Designing a minibinder against a Bosea DUF6894 protein

The target is a DUF6894 domain-containing protein from the bacterium Bosea, and the binder is a helical miniprotein of 77 residues.

Target sequence, possibly one domain of the full protein: MPTYNVRMDVGEGPDGGEPMEFSDASAARRDAQIAMTEMARDHIPGKRKAHLAVEIDDDRGAAIYRAKLEFSGYDGEEPETDPEQQLPNGPRE

Starting binder sequence: SLSPEDLREMFAALVRAARRGRGPDDGEAERRIRALEERFERAGDDVEAQKRVAREFAEEIFKPFPIVRQMFLKRLA

Predicted structure:
């Protein structure tokens, strides 16, 4: 069975990876998608933000699959906007 | 370190994931899942026993899904 290299990122950057065997790339993708859903269940509750990723390469290092999930939630409206307050005398930084 | 409550949440996630990946016509898998659930319940608040059952679940039930299996085993380390 072909060997693939699989890395997971649960918000601290990708890990060092693990070699894993799958019958084909489709089987590896299916497993990664299931794993992504469980990573979300594990890492989203109680958080305002989550970044999750799975990366799969073949045994030559070529990328065969990339999955990423970005979550953000906030109480009320999105807090990013402050249109009435600009820095009136500060330099652009 | 994981508390008994943390391990109960993790084990519920293991069971949910196992059932999501399988059809309802896999009666042998369902029987094995139920047996592991009973063993987990018998562990009570014994964290080491809880971990042992959860590890066995991950290794046995997710054998066809090494990515899911590794995800759970890393949480139990």
């Amino acid at each position: 069975m072909p060997t693939y290299n699989v890395r997971m990122d649960v918000g601290e950057g990708p890990d060092g990876g693990e070699p894993m065997e799958f019958s084909d790339a489709s089987a590896a993708r299916r497993d990664a998608q299931i794993a992504m859903t469980e990573m979300a269940r594990d890492h989203i509750p109680g958080k305002r933000k989550a970044h999750l990723a799975v990366e799969i390469d073949d045994d030559r290092g070529a990328a065969i699959y990339r999955a990423k999930l970005e979550f953000s939630g906030y109480d009320g409206e999105e807090p990013e906007t402050d249109p009435e307050q600009q820095l009136p005398n500060g330099p652009r930084e | 370190s994981l508390s008994p409550e943390d391990l109960r949440e993790m084990f519920a996630a293991l069971v949910r994931a196992a059932r999501r990946g399988r059809g309802p016509d896999d009666g042998e898998a369902e029987r094995r899942i139920r047996a592991l659930e009973e063993r987990f319940e018998r562990a009570g608040d014994d964290v080491e026993a809880q971990k042992r059952v959860a590890r066995e679940f991950a290794e046995e039930i997710f054998k066809p899904f090494p990515i899911v299996r590794q995800m759970f085993l890393k949480r139990l380390a």

The site pairs a target helix, from about Ala28 to Asp42, with neighboring strands that carry Val6, Met8 and Met20. Nonpolar side chains, including Phe22 in a loop, lie beside the acidic Asp31, Glu38 and Asp42. The binder meets this surface with its fourth helix, the loop just before it and part of its first helix. All structures and binding changes here are computed predictions, not measurements.

Step 1. Three binder substitutions come together: Arg16 to Tyr in the first helix, and Pro66 to Asn and Gln70 to Ile in the fourth. Arg16 lies against target Arg41, Pro66 rests on target Met20 and Phe22, and Gln70 touches target Met8 and Met20 while hydrogen bonding to Glu18. Judged against the starting design, the variant's predicted hold is far looser. No reliable bound arrangement emerges, so the loss cannot be traced to one substitution.

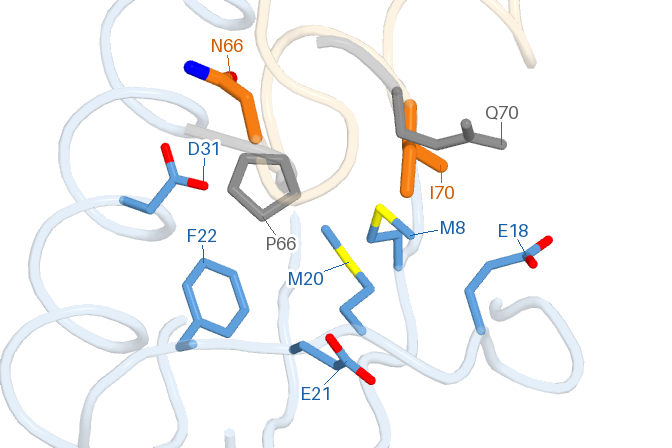
Gln70 to Ile and Pro66 to Asn, with old side chains in gray, new ones in orange and target residues, including Glu18, Met20 and Phe22, in blue. The close-ups each come from a single predicted structure, whose polar contacts are dashed; the discussion ignores those that don't recur across predictions.

Step 2. Met71 to Arg puts a charge on the binder's fourth helix, where methionine leans on target Glu38 and Met39. When this is modeled, the complex is about as stable as before. Arginine lies along target Met8 and Met39 and forms a salt bridge with Asp42. Meanwhile binder Gln70 leaves target Met8 and binder Lys74 loses its bridge to target Asp15, so gains and losses may cancel.

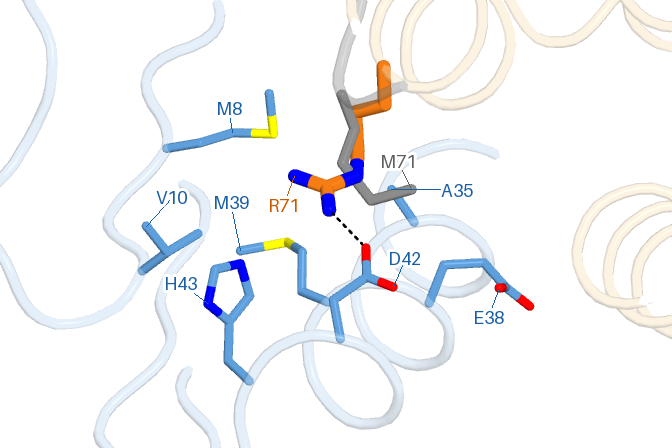
Met71 to Arg, near target Met8, Glu38, Met39 and Asp42.

Step 3. Pro66 to Val alters the start of the binder's fourth helix, where the proline ring sits on target Met20 and Phe22. Against the target, this makes for a far worse predicted binder. The variant cannot be placed with confidence. Valine is also nonpolar, so proline's ring shape or its restraint on the backbone is probably what matters.

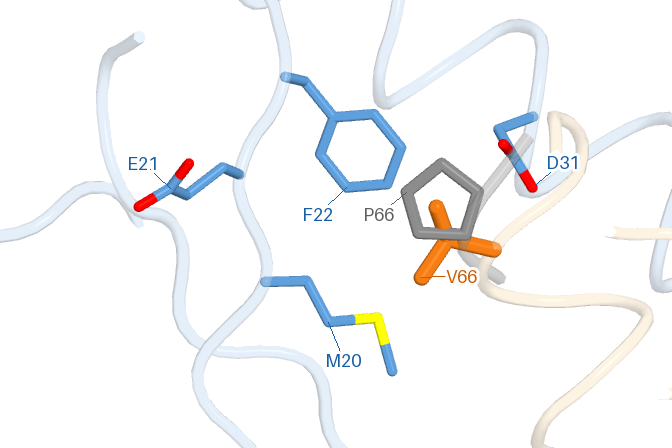
Pro66 to Val, beside target Met20, Glu21 and Phe22.

Step 4. Gln70 to Glu swaps an amide for an acid at a binder position touching target Met8, Glu18 and Met20. Predicted affinity is essentially flat. Glutamate keeps only the contact with target Met20, which suggests that the hydrogen bond to Glu18 contributes little.

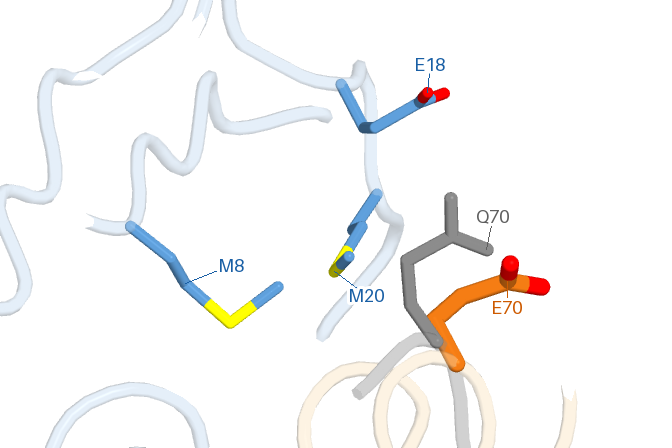
Gln70 to Glu, with target Met8, Glu18 and Met20.

Step 5. Ile67 to Gln changes a fourth-helix binder residue nestled among target Val6, Met20, Phe22, Asp31, Ala32 and Ala35, with its backbone hydrogen bonded to Asp31. Compared with the running best, still the starting design, the modeled grip is much weaker. No dependable complex is predicted. A likely reason is that a polar amide gives up water and finds few partners in this largely nonpolar pocket.

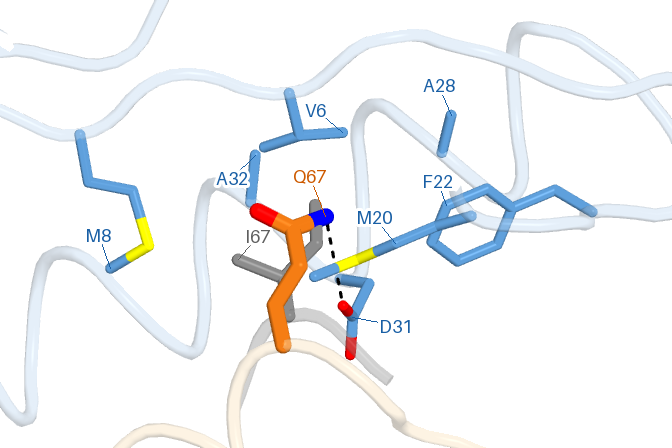
Ile67 to Gln, among target Val6, Met20, Phe22 and Asp31.

Step 6. Phe65 to Asp replaces a ring in the binder's loop that lies on target Asp31 and Ile34. In the model, the complex is destabilized. Aspartate loses that packing and brings its negative charge close to target Asp31, and both effects probably count against it.

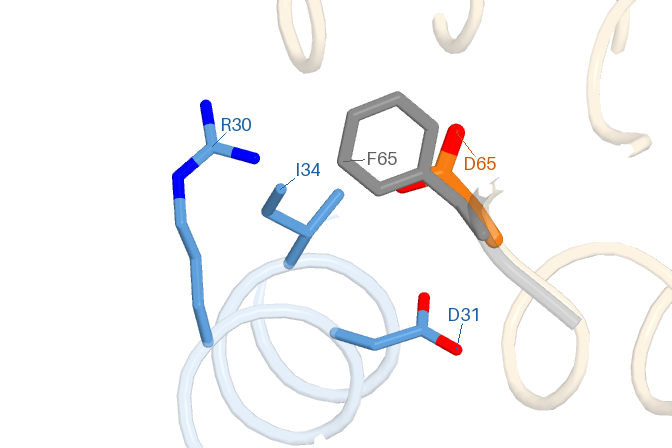
Phe65 to Asp, near target Arg30, Asp31 and Ile34.

Step 7. Lys74 to Thr shortens a side chain on the binder's fourth helix that touches target Met8 and pairs with Asp15. The result is a binder of about the same predicted strength. Threonine makes no lasting target contact, and binder Arg75 now lies near target Arg41. The lysine's salt bridge appears dispensable, as ion pairs open to water often are.

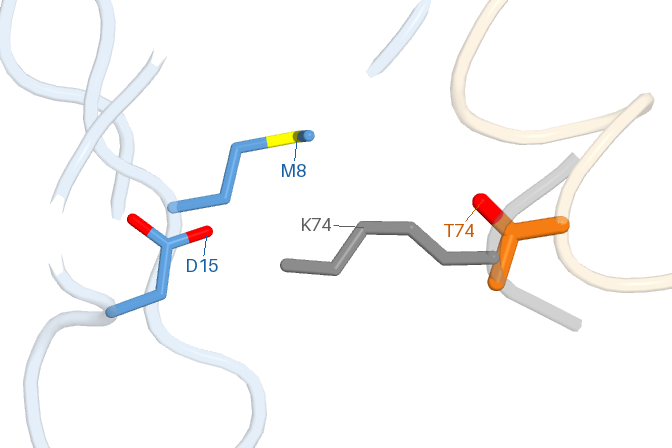
Lys74 to Thr, with target Met8 and Asp15.

Step 8. Arg75 to Asn removes a charge near the binder's C-terminus, where arginine lies against target Asp42 in a salt bridge. Predicted affinity rises sharply, and this variant replaces the starting design as the running best. Asparagine hydrogen bonds to target Asp42. Binder Arg20, Gln70 and Met71 gain packing against target Arg41, Glu18 and Met8 respectively, and the charge of binder Arg16 no longer sits close to target Arg41. The benefit may come from this wider settling of the interface.

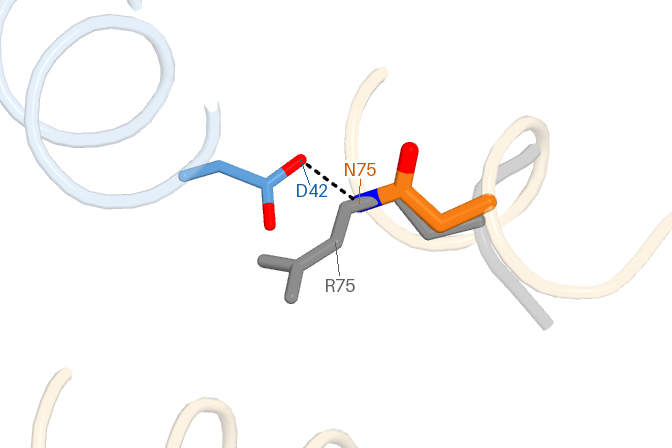
Arg75 to Asn, beside target Asp42.

Step 9. The binder's fourth helix takes Ile67 to Ala, Val68 to Leu and Phe72 to Trp. Ile67 fills the pocket, Val68 touches target Ile34 and Ala35 with a backbone hydrogen bond to Asp31, and Phe72 grazes target Glu38. Judged against the running best, the computed hold is far looser. Alanine reaches only target Met20 and Asp31, leucine meets Ile34 and Glu38 without the backbone bond, and tryptophan just brushes Glu38 and Asp42. An underfilled pocket is a plausible cause, though this step does not isolate it.

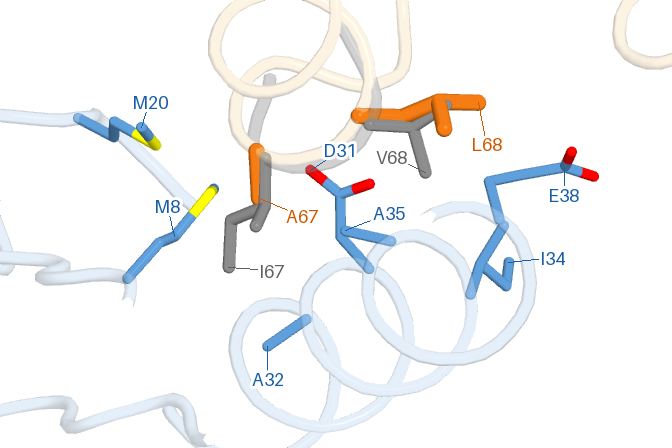
Ile67 to Ala and Val68 to Leu, near target Met20, Asp31, Ile34 and Glu38.

Step 10. Arg20 to Glu in the binder's first helix joins Val68 to Leu and Asn75 to Arg. Arg20 pairs with target Glu38 but also lies against the positive Arg41, Val68 rests on target Ile34 and Ala35, and Asn75 bonds to target Asp42. When these are modeled, the complex is stabilized, and all three carry forward.

Binder Glu20 touches target Ile34 and hydrogen bonds through its backbone to Arg30, while Leu68 keeps valine's contacts. The restored Arg75 bridges to target Asp42 and bonds to the backbone of Glu38. Binder Arg16 takes over the salt bridge to target Glu38, though it is again close to Arg41. A better seating of the first helix may explain the gain, but no single substitution can claim it.

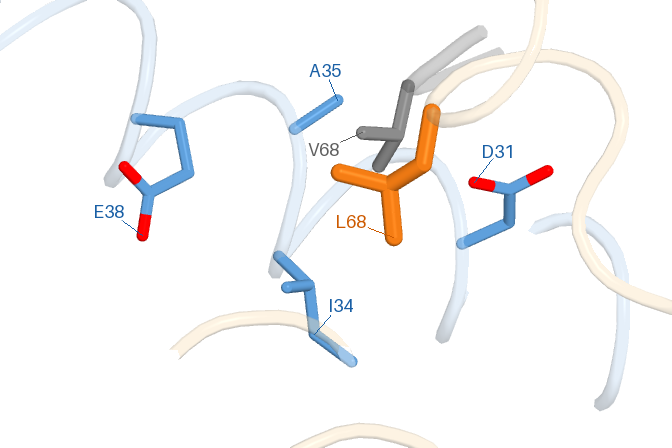
Val68 to Leu, with target Asp31, Ile34, Ala35 and Glu38.

Step 11. The binder receives Glu20 to Lys, Phe65 to Asn and Leu68 to Val. Glu20 contacts target Arg30 and Ile34, Phe65 covers target Asp31, and Leu68 engages target Asp31, Ile34 and Ala35. Together they make for a much poorer predicted binder. Lysine only skims target Glu38, asparagine touches and hydrogen bonds to Asp31, and valine lacks the backbone bond to Asp31. Binder Gly21 also loses a backbone bond to target Arg30, so weaker anchoring of both helices may be responsible.

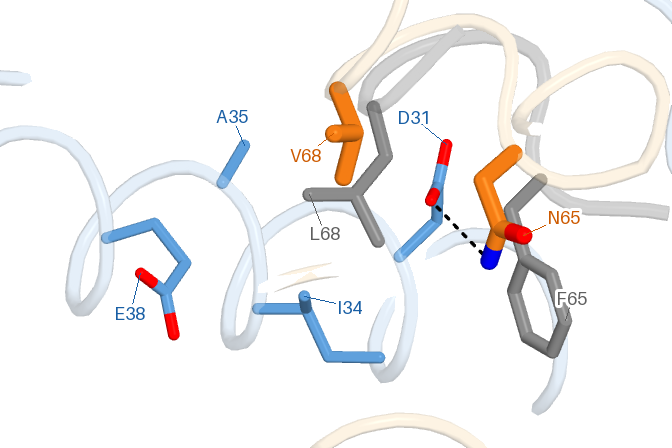
Leu68 to Val and Phe65 to Asn, near target Asp31, Ile34 and Ala35.

Step 12. Phe65 to His puts a smaller, polar ring where the binder's loop rests on target Asp31. Computed affinity falls steeply. Histidine hydrogen bonds to Asp31, but the binder shifts, breaking the backbone bonds from its Gly21 to target Arg30 and from its Leu68 to target Asp31. Binder Glu20 also leaves target Ile34 and nears the like-charged Glu38. The new bond seems a poor trade for the earlier seating.

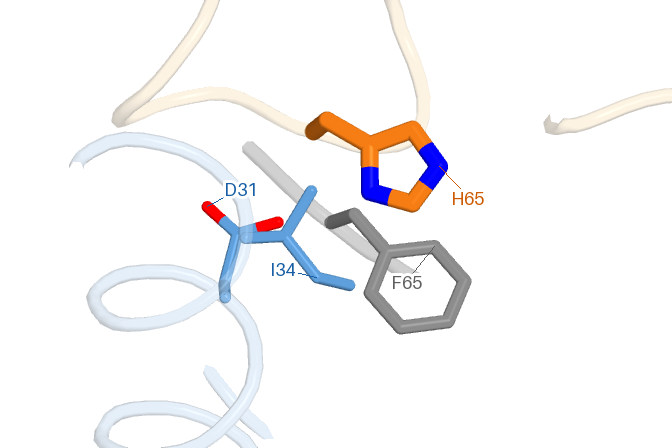
Phe65 to His, beside target Asp31 and Ile34.

Step 13. Phe65 to Asn, now alone, replaces the same binder ring over target Asp31 with a small amide. Next to the running best, the predicted hold is far looser. Asparagine bonds to Asp31, the binder shifts, and the same backbone bonds disappear, although binder Glu20 gains a salt bridge to target Arg41. With aspartate, histidine and asparagine all faring worse, phenylalanine's nonpolar bulk probably helps position the binder.

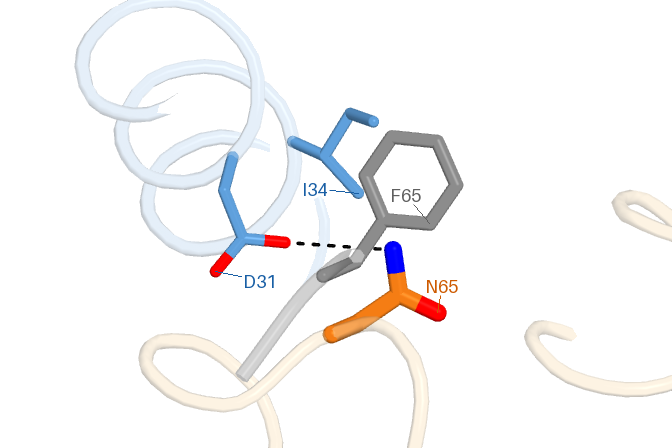
Phe65 to Asn, beside target Asp31 and Ile34.

Step 14. Ile67 to Val trims one carbon from the binder's pocket residue, which now touches target Val6, Met8, Met20, Phe22, Asp31 and Ala32. The modeled complex is strongly destabilized. Valine keeps most of these neighbors, exchanging Met8 for Ala35, while binder Glu20 and Gly21 lose their respective contacts with target Ile34 and Arg30. The local change looks small for such a loss, so the pocket fit may influence how the first helix lands.

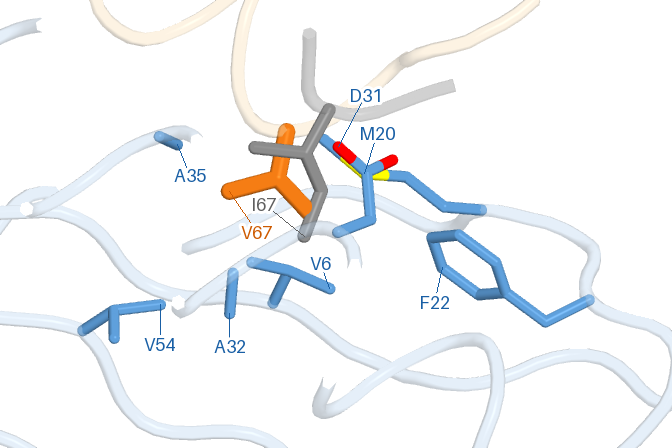
Ile67 to Val, among target Val6, Met20, Phe22 and Ala35.

Step 15. Glu20 to Phe puts an aromatic ring on the binder's first helix, where glutamate touches target Ile34 and its backbone bonds to Arg30. Against the target, this is predicted to make a far worse binder. Phenylalanine still meets target Ile34, but the bond to Arg30 is gone. That may contribute, though the contacts do not fully explain the size of the drop.

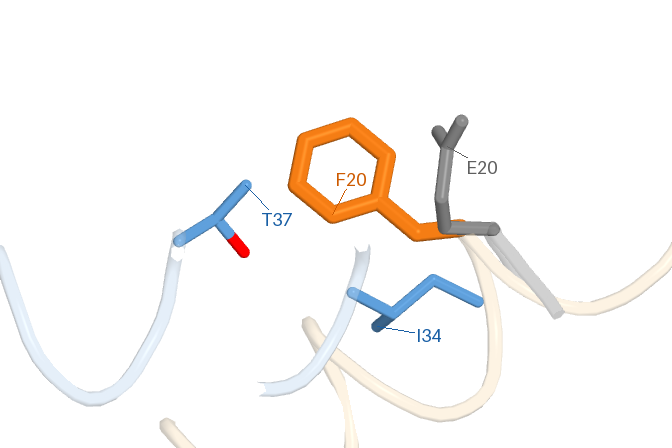
Glu20 to Phe, near target Ile34 and Thr37.

Step 16. Ile67 to Met gives the binder a longer, unbranched side chain where isoleucine sits between the target's strands and helix. Expected affinity is down by a wide margin. Methionine keeps the backbone bond to target Asp31 and reaches Ala35 and Val54, but loses Phe22. The pocket apparently prefers isoleucine's shape, and a flexible chain may also cost more to hold still.

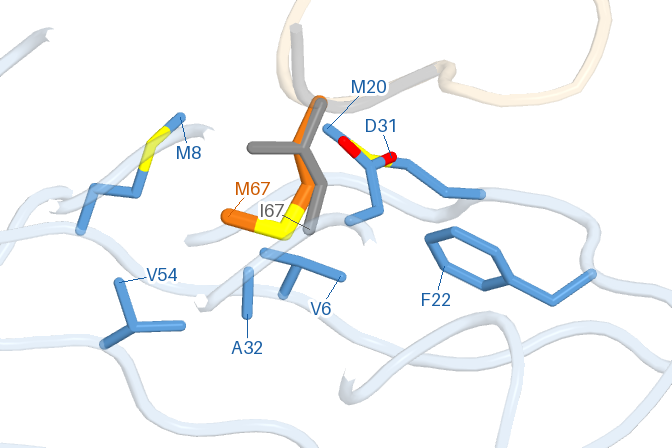
Ile67 to Met, among target Val6, Met8, Phe22 and Val54.

Step 17. Ile67 to Asn places a short amide where the binder meets target Val6, Met8, Met20 and Phe22. Judged against the running best, the modeled grip is much weaker. As with glutamine, no trustworthy bound structure results, which fits the idea that this pocket is a poor home for polar groups.

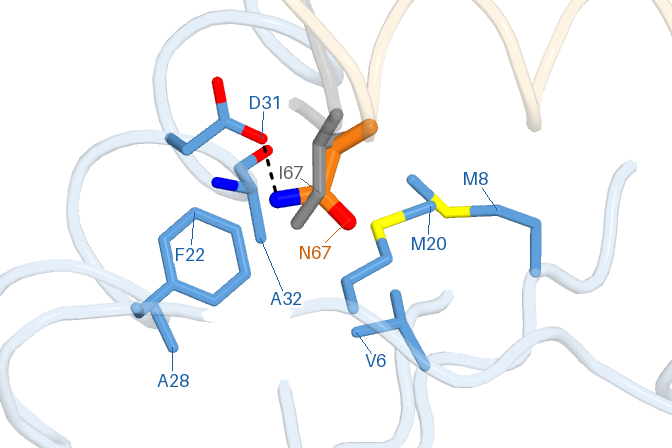
Ile67 to Asn, among target Val6, Met20, Phe22 and Asp31.

Step 18. Arg22 to Tyr changes a residue in the binder's first helix that has no persistent contact with the target. When it is modeled, the complex is stabilized, and the variant becomes the running best. Tyrosine makes no persistent contact either, so the contacts do not explain the gain.

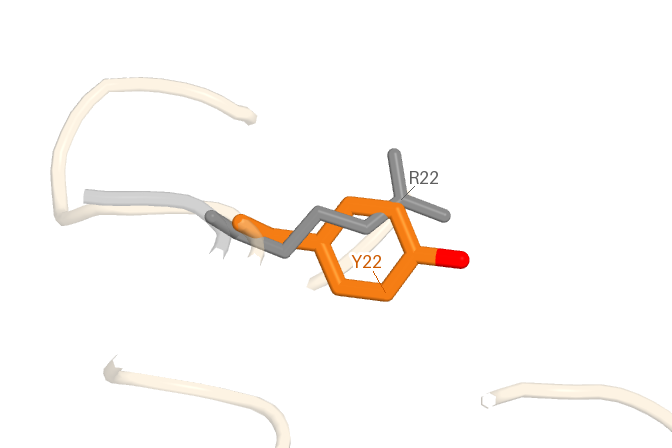
Arg22 to Tyr on the binder, with no target residue close enough to be drawn.

The best design overall is the one from step 18. It differs from the start by Arg20 to Glu, Arg22 to Tyr and Val68 to Leu, has a confidently modeled interface, and is predicted to bind far better.

Final binder sequence: SLSPEDLREMFAALVRAAREGYGPDDGEAERRIRALEERFERAGDDVEAQKRVAREFAEEIFKPFPILRQMFLKRLA

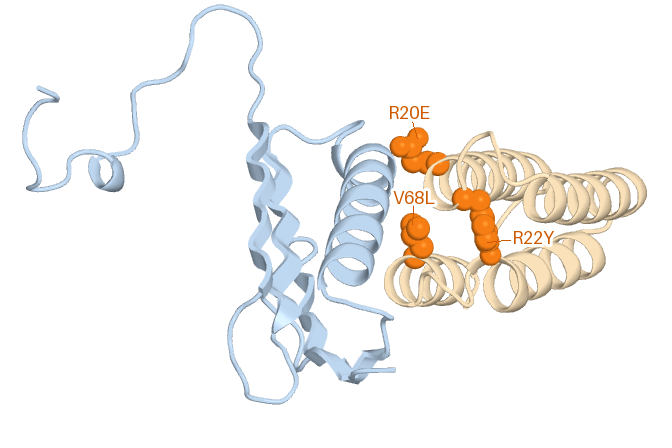
The whole final complex, with the target in pale blue, the binder in pale orange and the side chains that differ from the start as orange spheres.

For this target, the predictions favor a closely fitted nonpolar cluster where the binder's fourth helix begins. Ile67 belongs in the pocket lined by target Val6, Met8, Met20 and Phe22, with Pro66 against target Met20 and Phe22 and Phe65 over target Asp31. Beside them, an aliphatic residue at binder position 68 covers target Ile34 and Ala35, and the backbones of positions 67 and 68 bond to target Asp31.

Around that core, the predictions favor a first helix whose backbone reaches target Arg30. Binder Glu20 is supported in combination with Leu68 and Arg75, and Tyr22 helps for reasons that remain unclear. Binder position 75 suits a polar partner for target Asp42, with the choice of asparagine or arginine possibly depending on the rest of the design. Positions 70, 71 and 74 each tolerate the single substitution tried there. The changes to avoid in the binder, by these predictions, are polar or acidic residues at 65, loss of the proline at 66, phenylalanine at 20, and a smaller, more flexible or polar side chain at 67.